# Side-chain substitutions in a minibinder against cofilin 1

The target was cofilin 1: MVNRHALKLVHVARARRAYLYAFTLCIQYLSESHNSSSQFIQFLPDADLFRAAAMASGVKVTDEVIAVFNDMKVRKAQANEDEKKKRKKAILFCMSKDLKNIVLDDGKEILLGDLGTKVQDPYAYFVNMLPPDDCRYALYDATYETKETKKEDLIFIFWAPDGAPLKSKMIYASSKDAIKRKFEGIKHEWQVNGLEDLKERHTLAEKLGGNSVVTLEGCPV

The starting minibinder was: MKLEDMNIEQLDEEIKKLSREMVQMGFNDKDYEDEDDQRKLQEVYNQYAEAERLYEEKKAAAQ

Computed backbone of the complex, before any changes:
Amino acid sequence: MVNRHALKLVHVARARRAYLYAFTLCIQYLSESHNSSSQFIQFLPDADLFRAAAMASGVKVTDEVIAVFNDMKVRKAQANEDEKKKRKKAILFCMSKDLKNIVLDDGKEILLGDLGTKVQDPYAYFVNMLPPDDCRYALYDATYETKETKKEDLIFIFWAPDGAPLKSKMIYASSKDAIKRKFEGIKHEWQVNGLEDLKERHTLAEKLGGNSVVTLEGCPV
Amino acid sequence: MKLEDMNIEQLDEEIKKLSREMVQMGFNDKDYEDEDDQRKLQEVYNQYAEAERLYEEKKAAAQ
């Protein structure tokens, strides 16, 4: 009797993200124990975590975010110098408070016009924008050199530091499909777990062009 | 080393490791309908939940 009711709950939950799969195993364990109280509660998945992940799977990427990506991806024939200076070198995105949207992280950007004045080292500046206690998505337009050529590539970064709550990390991880579908044609993606992954420019350089990269943002790697 | 043999500091590091693994699976997973990927995520979550339980248990016992 408990198994059939528990299986119905699992079946309804299966329309959700893979994080609900843990719920199935907890229910199967409880069916074997046939104990109505302490063991059942002890092995239930965190309802707040699964609720948050389910909401994140329905998240909307705002038109502003999509417009920023398209502007950064498309190497337009140059407009005037004022427009060129306003193009983004890097930008952060976050979840809205109601968890319904992916939005711009207000004020968290690097413009091309900032380089060489306000921003001396765009990679170091970008790393310093990342919050130690929460997740972000980011786009970074990396400039790097091989022995033979200078290249620019756009990289999508998922910042999921150890200092962030698991709930936040799962919300952002669950929203991956929504944002990736809107970021069509992006070639480079990277999940980052903390500053140790970012301290070495070498790590980003390897992801962009492997051992052939000799500089990132003008600095040797 | 089994979870029950870990001290509080080792459990904290194991919780971080398991958390990172779950996040990486969610980020890199192209299709949540793959049964092998779902089973692997469940296995990691079970270890994460047990590590948290043991961490809290040992922390309470140390007080």

All structures here were computed, and each outcome is a predicted shift in binding rather than a measurement.

## Tyrosine 45 to phenylalanine, tyrosine 48 to tryptophan

This variant was a poorer predicted binder than the start, which remained the working design. In the binder's second helix, Tyr45 had rested against target Ala22 and Pro45, and Tyr48 against target Leu166. One substitution removed a hydroxyl and the other enlarged a ring, but the variant could not be placed reliably, so its contacts were unknown.

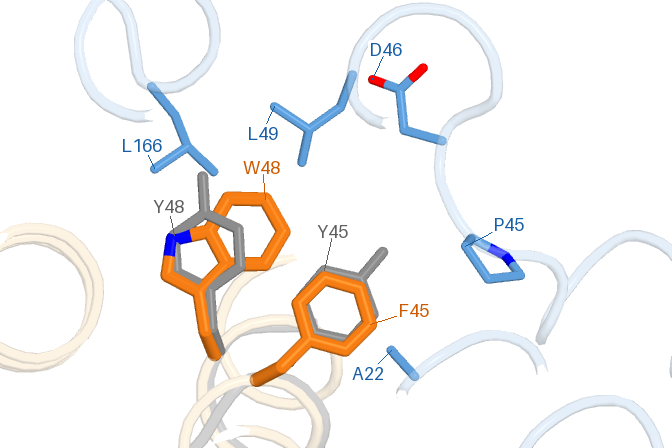
Tyrosine 45 to phenylalanine and tyrosine 48 to tryptophan on the earlier pose, with old side chains gray, new ones orange, and target residues including Ala22, Pro45 and Leu166 blue. Here and below, any dashes link polar atoms that lie close in one sampled model; some don't hold up in repeat predictions, and the text doesn't count them.

## Leucine 41 to tyrosine, tyrosine 45 to tryptophan

The modelled interface deteriorated, and the pair was dropped. Binder Leu41, also in the second helix, had touched target Ala18, one turn from the binder's Tyr45. Two larger side chains may have crowded this face, although no dependable structure emerged to show it.

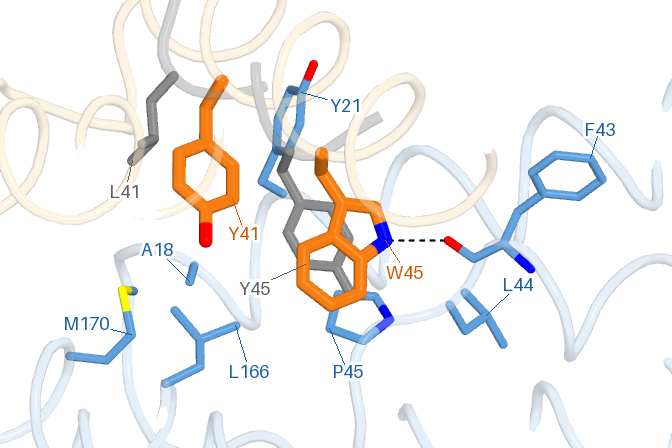
Leucine 41 to tyrosine and tyrosine 45 to tryptophan, with target Ala18, Tyr21 and Pro45.

## Glutamine 24 to serine, tyrosine 45 to isoleucine

Predicted binding was about the same, so the working design stayed. In the binder's first helix, Gln24 had lain against target Gln191 and made a backbone hydrogen bond to it, whereas the shorter serine hardly reached it. Ile45 met target Cys26 instead of Ala22 and Pro45. The binder shifted and its Phe27 gained contact with target Ala173, perhaps offsetting the losses.

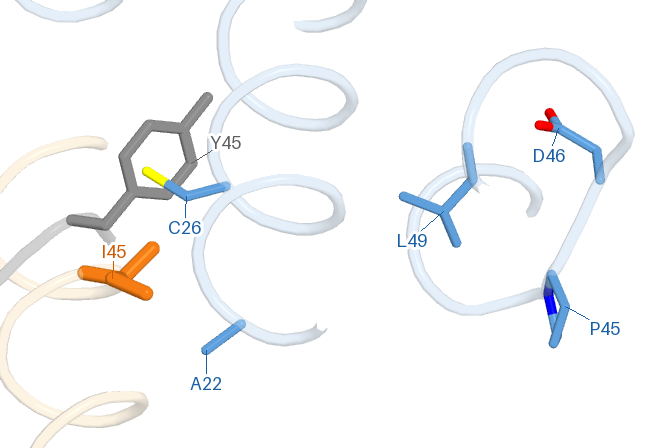
Tyrosine 45 to isoleucine, with target Ala22, Cys26 and Pro45.

## Phenylalanine 27 to isoleucine, tyrosine 45 to tryptophan

These substitutions left predicted binding essentially level and were not kept. Binder Phe27, in the first helix, had nestled among target Phe156, Phe158, Lys176, Glu189, Trp190 and Gln191, with a backbone hydrogen bond to Lys176. The variant's placement was uncertain, so contacts could not explain why losing such a well-connected ring was tolerated.

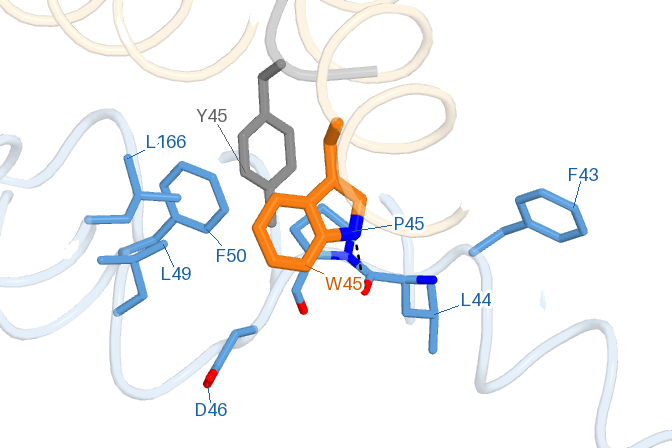
Tyrosine 45 to tryptophan, with target Pro45, Leu49, Phe50 and Leu166.

## Arginine 20 to histidine, glutamine 42 to methionine

The result was a poorer predicted binder, which was set aside. Binder Arg20, in the first helix, had formed salt bridges with target Asp162 and Glu196 and touched Asn193, while binder Gln42 had met target Leu25. Histidine is shorter and mostly neutral, so lost charge pairing was a plausible cause, though the second substitution and an unreliable structure left this open.

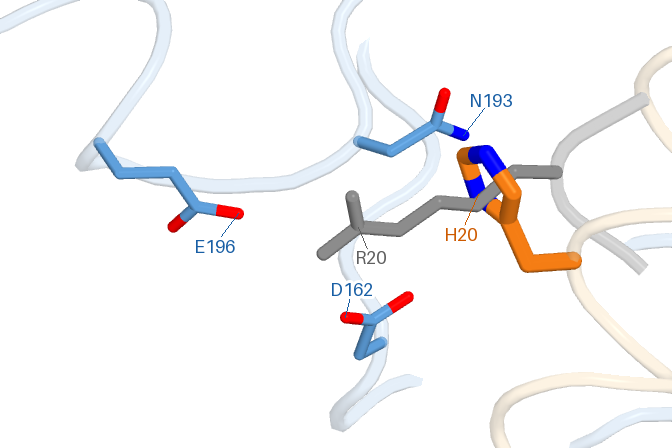
Arginine 20 to histidine, with target Asp162, Asn193 and Glu196.

## Glutamate 43 to lysine, glutamine 47 to lysine

The modelled interface improved, and this variant became the working design. Neither position, both in the binder's second helix, held a lasting contact with the target before or after, so direct contacts did not explain the gain. The binder did shift, possibly in response to its more positive surface.

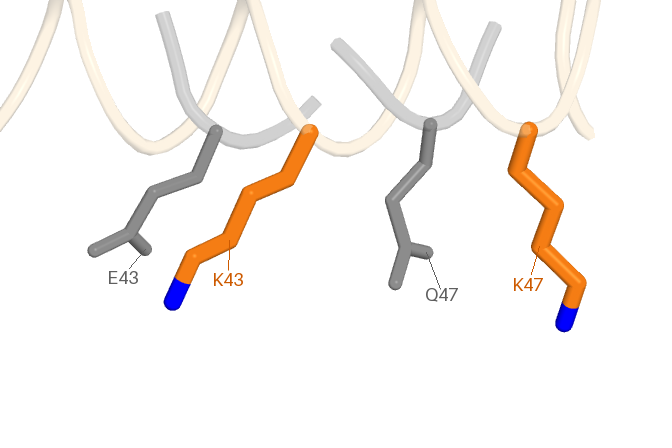
Glutamate 43 to lysine and glutamine 47 to lysine, with no target residue near enough to draw.

## Tyrosine 32 to isoleucine, alanine 49 to glycine

Against the new working design, this was a far poorer predicted binder and was discarded. Tyr32, in the binder's loop, had only grazed target Ala18, Met170 and Ser174, and binder Ala49 had no regular partner. Glycine may have destabilized the second helix, but the variant gave no trustworthy arrangement to inspect.

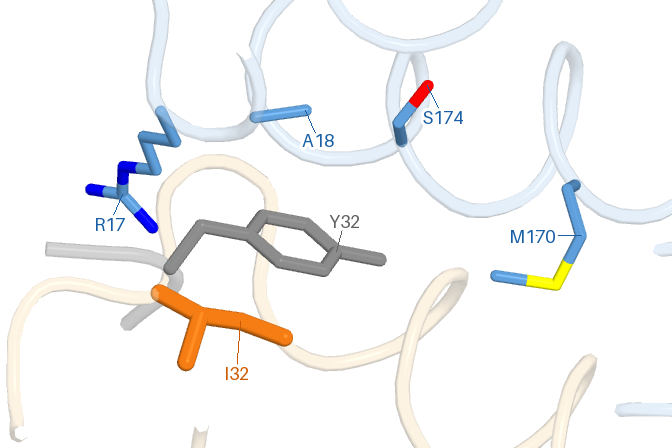
Tyrosine 32 to isoleucine on the earlier pose, with target Ala18, Met170 and Ser174.

## Serine 19 to aspartate, tyrosine 48 to phenylalanine

The modelled interface deteriorated sharply, and neither substitution was retained. Ser19, in the binder's first helix, had hydrogen-bonded to target Lys169, and binder Tyr48 had leaned on target Leu166. Aspartate could in principle pair with lysine, but it is costly to bury and less suited to helices. With the new geometry unresolved, either change could have been responsible.

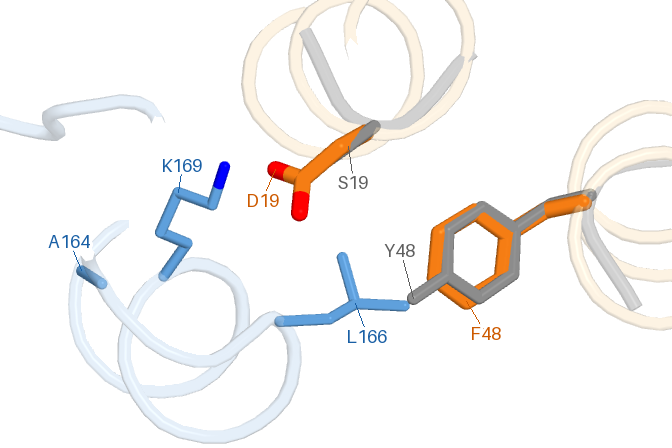
Serine 19 to aspartate and tyrosine 48 to phenylalanine on the earlier pose, with target Leu166 and Lys169.

## Tyrosine 48 to phenylalanine, glutamate 50 to serine

A much poorer predicted binder resulted, leaving the working design in place. The new contacts could not be established. Binder Glu50 had made no persistent contact, whereas Tyr48 had met target Leu166, which hinted that the tyrosine hydroxyl mattered. Serine might also have weakened the helix.

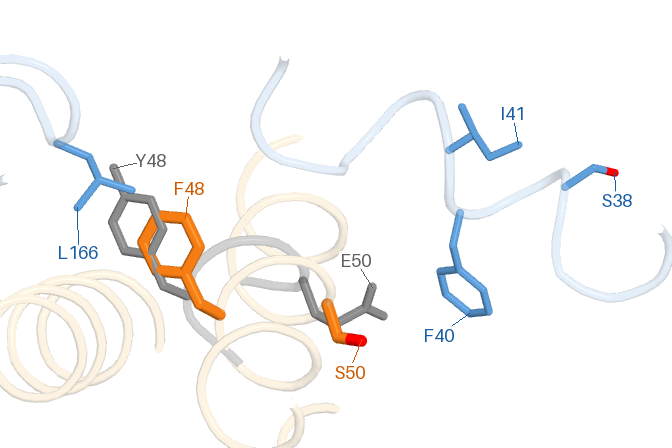
Tyrosine 48 to phenylalanine and glutamate 50 to serine, with target Phe40, Ile41 and Leu166.

## Phenylalanine 27 to valine, aspartate 29 to alanine

This variant was a far better predicted binder and became the working design. Binder Phe27 had contacted target Phe156, Phe158, Lys176 and Gln191. The smaller valine sat against Ala173 and Lys176, without the earlier backbone hydrogen bond. Asp29, in the binder's loop, had formed salt bridges with target Lys176 and Lys180 but lay near the like-charged Asp177, while alanine had no stable partner.

Elsewhere, binder Leu41 gained target Met170 and binder Tyr45 gained target Leu166. Less bulk and less repulsion may have let the second helix settle more closely, though neither substitution was tested alone.

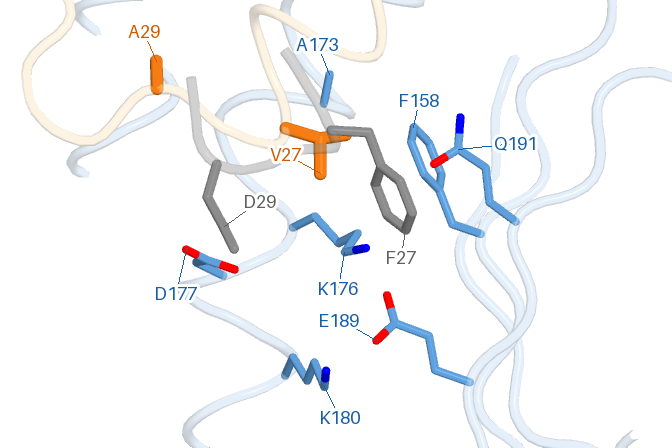
Phenylalanine 27 to valine and aspartate 29 to alanine, with target Ala173, Lys176, Asp177 and Lys180.

## Arginine 20 to lysine, tyrosine 48 to phenylalanine

Relative to the updated working design, the modelled interface deteriorated greatly, and the pair was rejected. Binder Arg20 had made a salt bridge with target Asp162 and touched Asn193. Lysine kept the charge but not the broad guanidinium group, and the ring that had met target Leu166 again lost its hydroxyl. No reliable structure distinguished these possible causes.

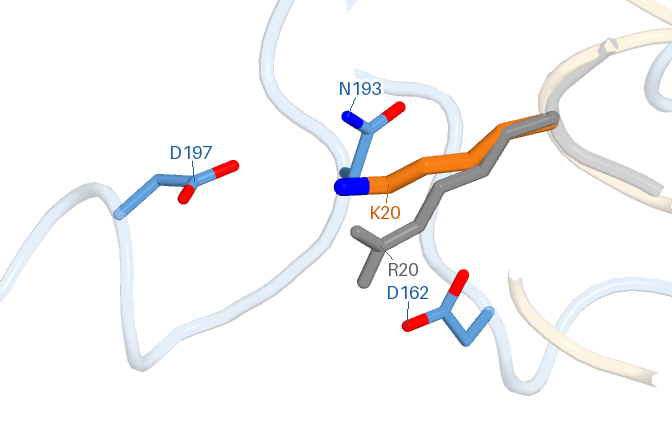
Arginine 20 to lysine on the earlier pose, with target Asp162, Asn193 and Asp197.

## Tyrosine 32 to leucine, asparagine 46 to tryptophan

Together these made a poorer predicted binder and were not carried forward. Binder Tyr32 had by now lain against target Ala53 and Ala54, but leucine only brushed Ala53. In the second helix, Trp46 kept the asparagine's contact with target Phe43 as the binder shifted. The larger ring apparently did not make up for the looser loop.

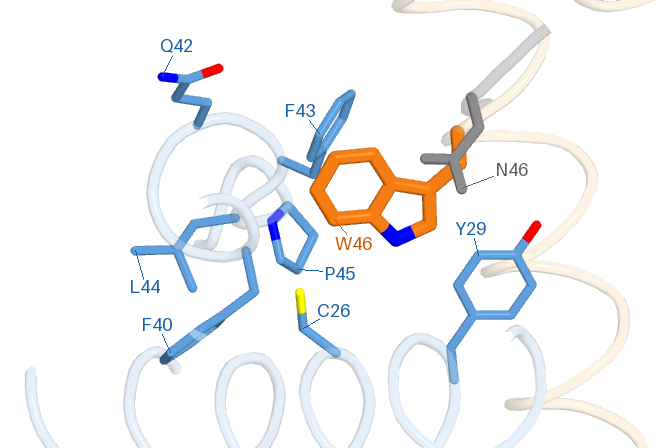
Asparagine 46 to tryptophan, with target Cys26, Tyr29 and Phe43.

## Asparagine 46 to isoleucine, tyrosine 48 to glutamine

Here the modelled interface deteriorated, so the working design stood. Binder position 46 exchanged target Phe43 for Leu25 and Cys26, and binder Gln48 scarcely reached target Leu166. A flexible amide probably covered that leucine less well than an aromatic ring had.

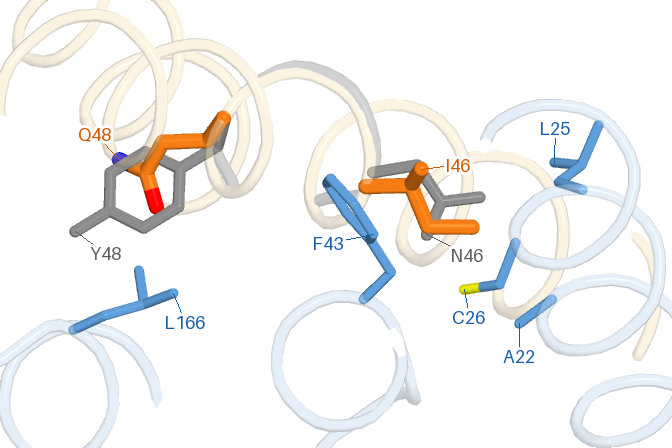
Asparagine 46 to isoleucine and tyrosine 48 to glutamine, with the old binder on the new pose beside target Leu25, Cys26, Phe43 and Leu166.

## Glycine 26 to leucine, valine 44 to alanine

Predicted binding hardly changed, and the variant was not adopted. In the binder's first helix, Gly26 had skimmed target Met170, Ala173 and Ser174, and leucine made fuller contact with the first two. Binder position 44 had no consistent partner either way. As the binder shifted, its Tyr32 lost target Ala53 and its Gln42 lost target Pro45, which may have cancelled the local gain.

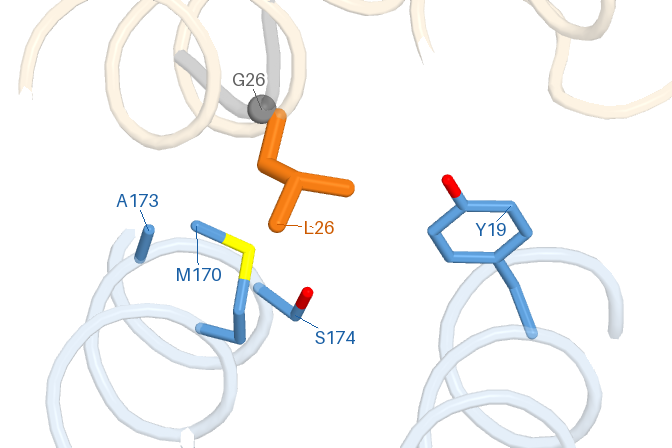
Glycine 26 to leucine, with the old binder on the new pose beside target Met170, Ala173 and Ser174.

## Valine 23 to tyrosine, glutamine 42 to phenylalanine

The pair gave a far poorer predicted binder and was dropped. Val23, in the binder's first helix, had fitted against target Lys169, and binder Gln42 against target Pro45. Aromatic rings may have been too large for these sites, although the variant's position was too uncertain to confirm crowding.

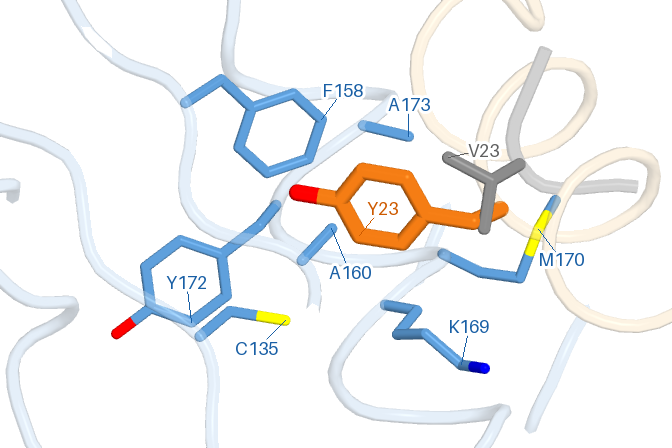
Valine 23 to tyrosine on the earlier pose, with target Phe158, Lys169 and Ala173.

## Lysine 16 to asparagine, asparagine 46 to phenylalanine

A large deterioration of the modelled interface ruled this variant out. Asn16, in the binder's first helix, still touched target Asp162 but lacked lysine's complementary charge. Binder position 46 left target Phe43 and only grazed Glu32, while the binder moved and its Gln42 lost target Pro45. Both lost charge and added bulk could have contributed.

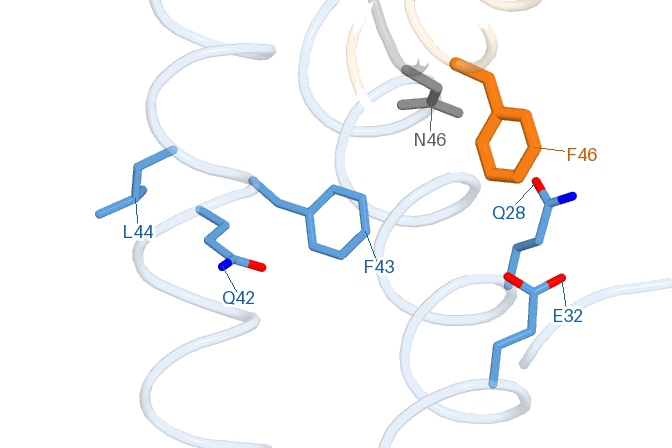
Asparagine 46 to phenylalanine, with target Gln28, Glu32 and Phe43.

## Valine 23 to tyrosine, glutamate 35 to arginine

This was a much poorer predicted binder, and the working design was kept. The binder took up a different orientation, with Tyr23 against target Ser174 instead of Lys169. Binder position 35, in the second helix, formed no lasting contact before or after. Both variants carrying Tyr23 fared badly, suggesting that the site suited a compact side chain.

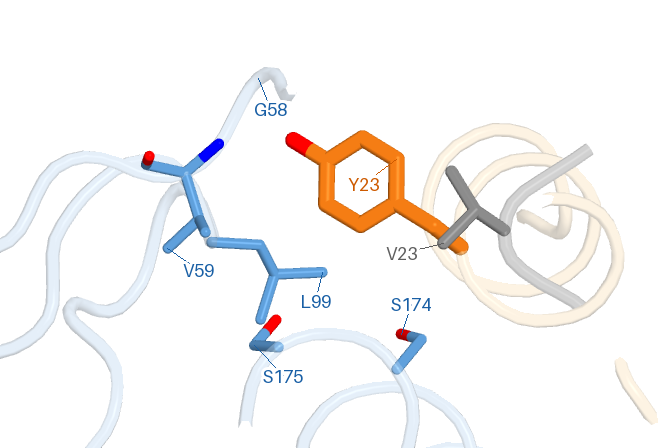
Valine 23 to tyrosine, with the old binder on the new pose beside target Ser174 and Ser175.

## Methionine 22 to isoleucine, asparagine 46 to isoleucine

The modelled interface deteriorated, and both substitutions were left behind. Ile22, in the binder's first helix, preserved methionine's contact with target Leu166. Binder Ile46 met target Leu25 rather than Phe43, and binder Gln42 lost target Pro45. Every hydrophobic replacement of Asn46 had accompanied a decline, suggesting a preference for the small polar residue, though none was tried alone.

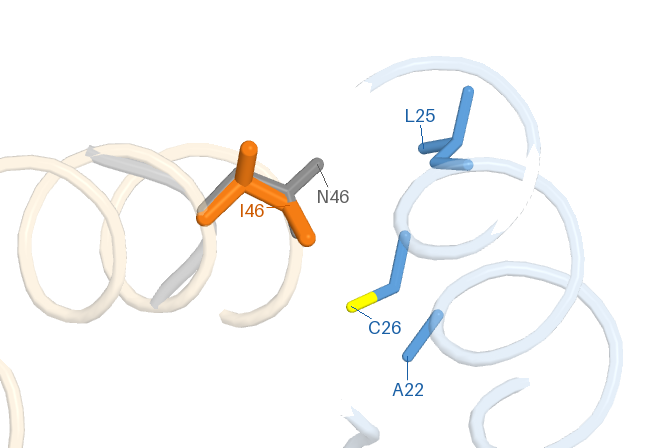
Asparagine 46 to isoleucine, with the old binder on the new pose beside target Ala22, Leu25 and Cys26.

## The final design and what the predictions favored

The best design overall combined phenylalanine 27 to valine, aspartate 29 to alanine, glutamate 43 to lysine and glutamine 47 to lysine. It was a far better predicted binder than the start, with a confidently modelled interface.

Its sequence was: MKLEDMNIEQLDEEIKKLSREMVQMGVNAKDYEDEDDQRKLQKVYNKYAEAERLYEEKKAAAQ

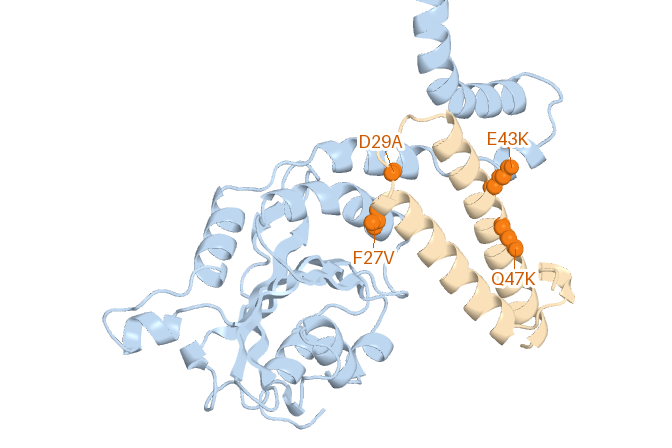
The final complex, with the target pale blue, the binder pale orange and side chains differing from the start as orange spheres.

Along the binder's first helix, the predictions favored positive Lys16 and Arg20 beside target Asp162, and hydrogen bonds from Ser19 to target Lys169 and from Gln24 to target Gln191. Nonpolar side chains completed this face: Met22 on target Leu166, compact Val23 on target Lys169, and Val27 on target Ala173 and Lys176. In the loop, they favored neutral Ala29, introduced together with Val27, and aromatic Tyr32 against target Ala53 and Ala54.

On the second helix, nonpolar Leu41 covered target Phe50 and Met170, the Tyr45 ring covered target Pro45, Leu49 and Leu166, and Tyr48 shared that last leucine. The binder's polar Gln42 and Asn46 met target Pro45 and Phe43, respectively, while its lysines at 43 and 47 helped as a pair without steady contact.

Because substitutions always came in pairs, single-position advice remained an inference. The predictions favored keeping the binder's Arg20, Tyr32 and Tyr48, and avoiding tyrosine at 23, hydrophobic residues at 42 and 46 and, on thinner evidence, asparagine at 16, aspartate at 19 and glycine at 49.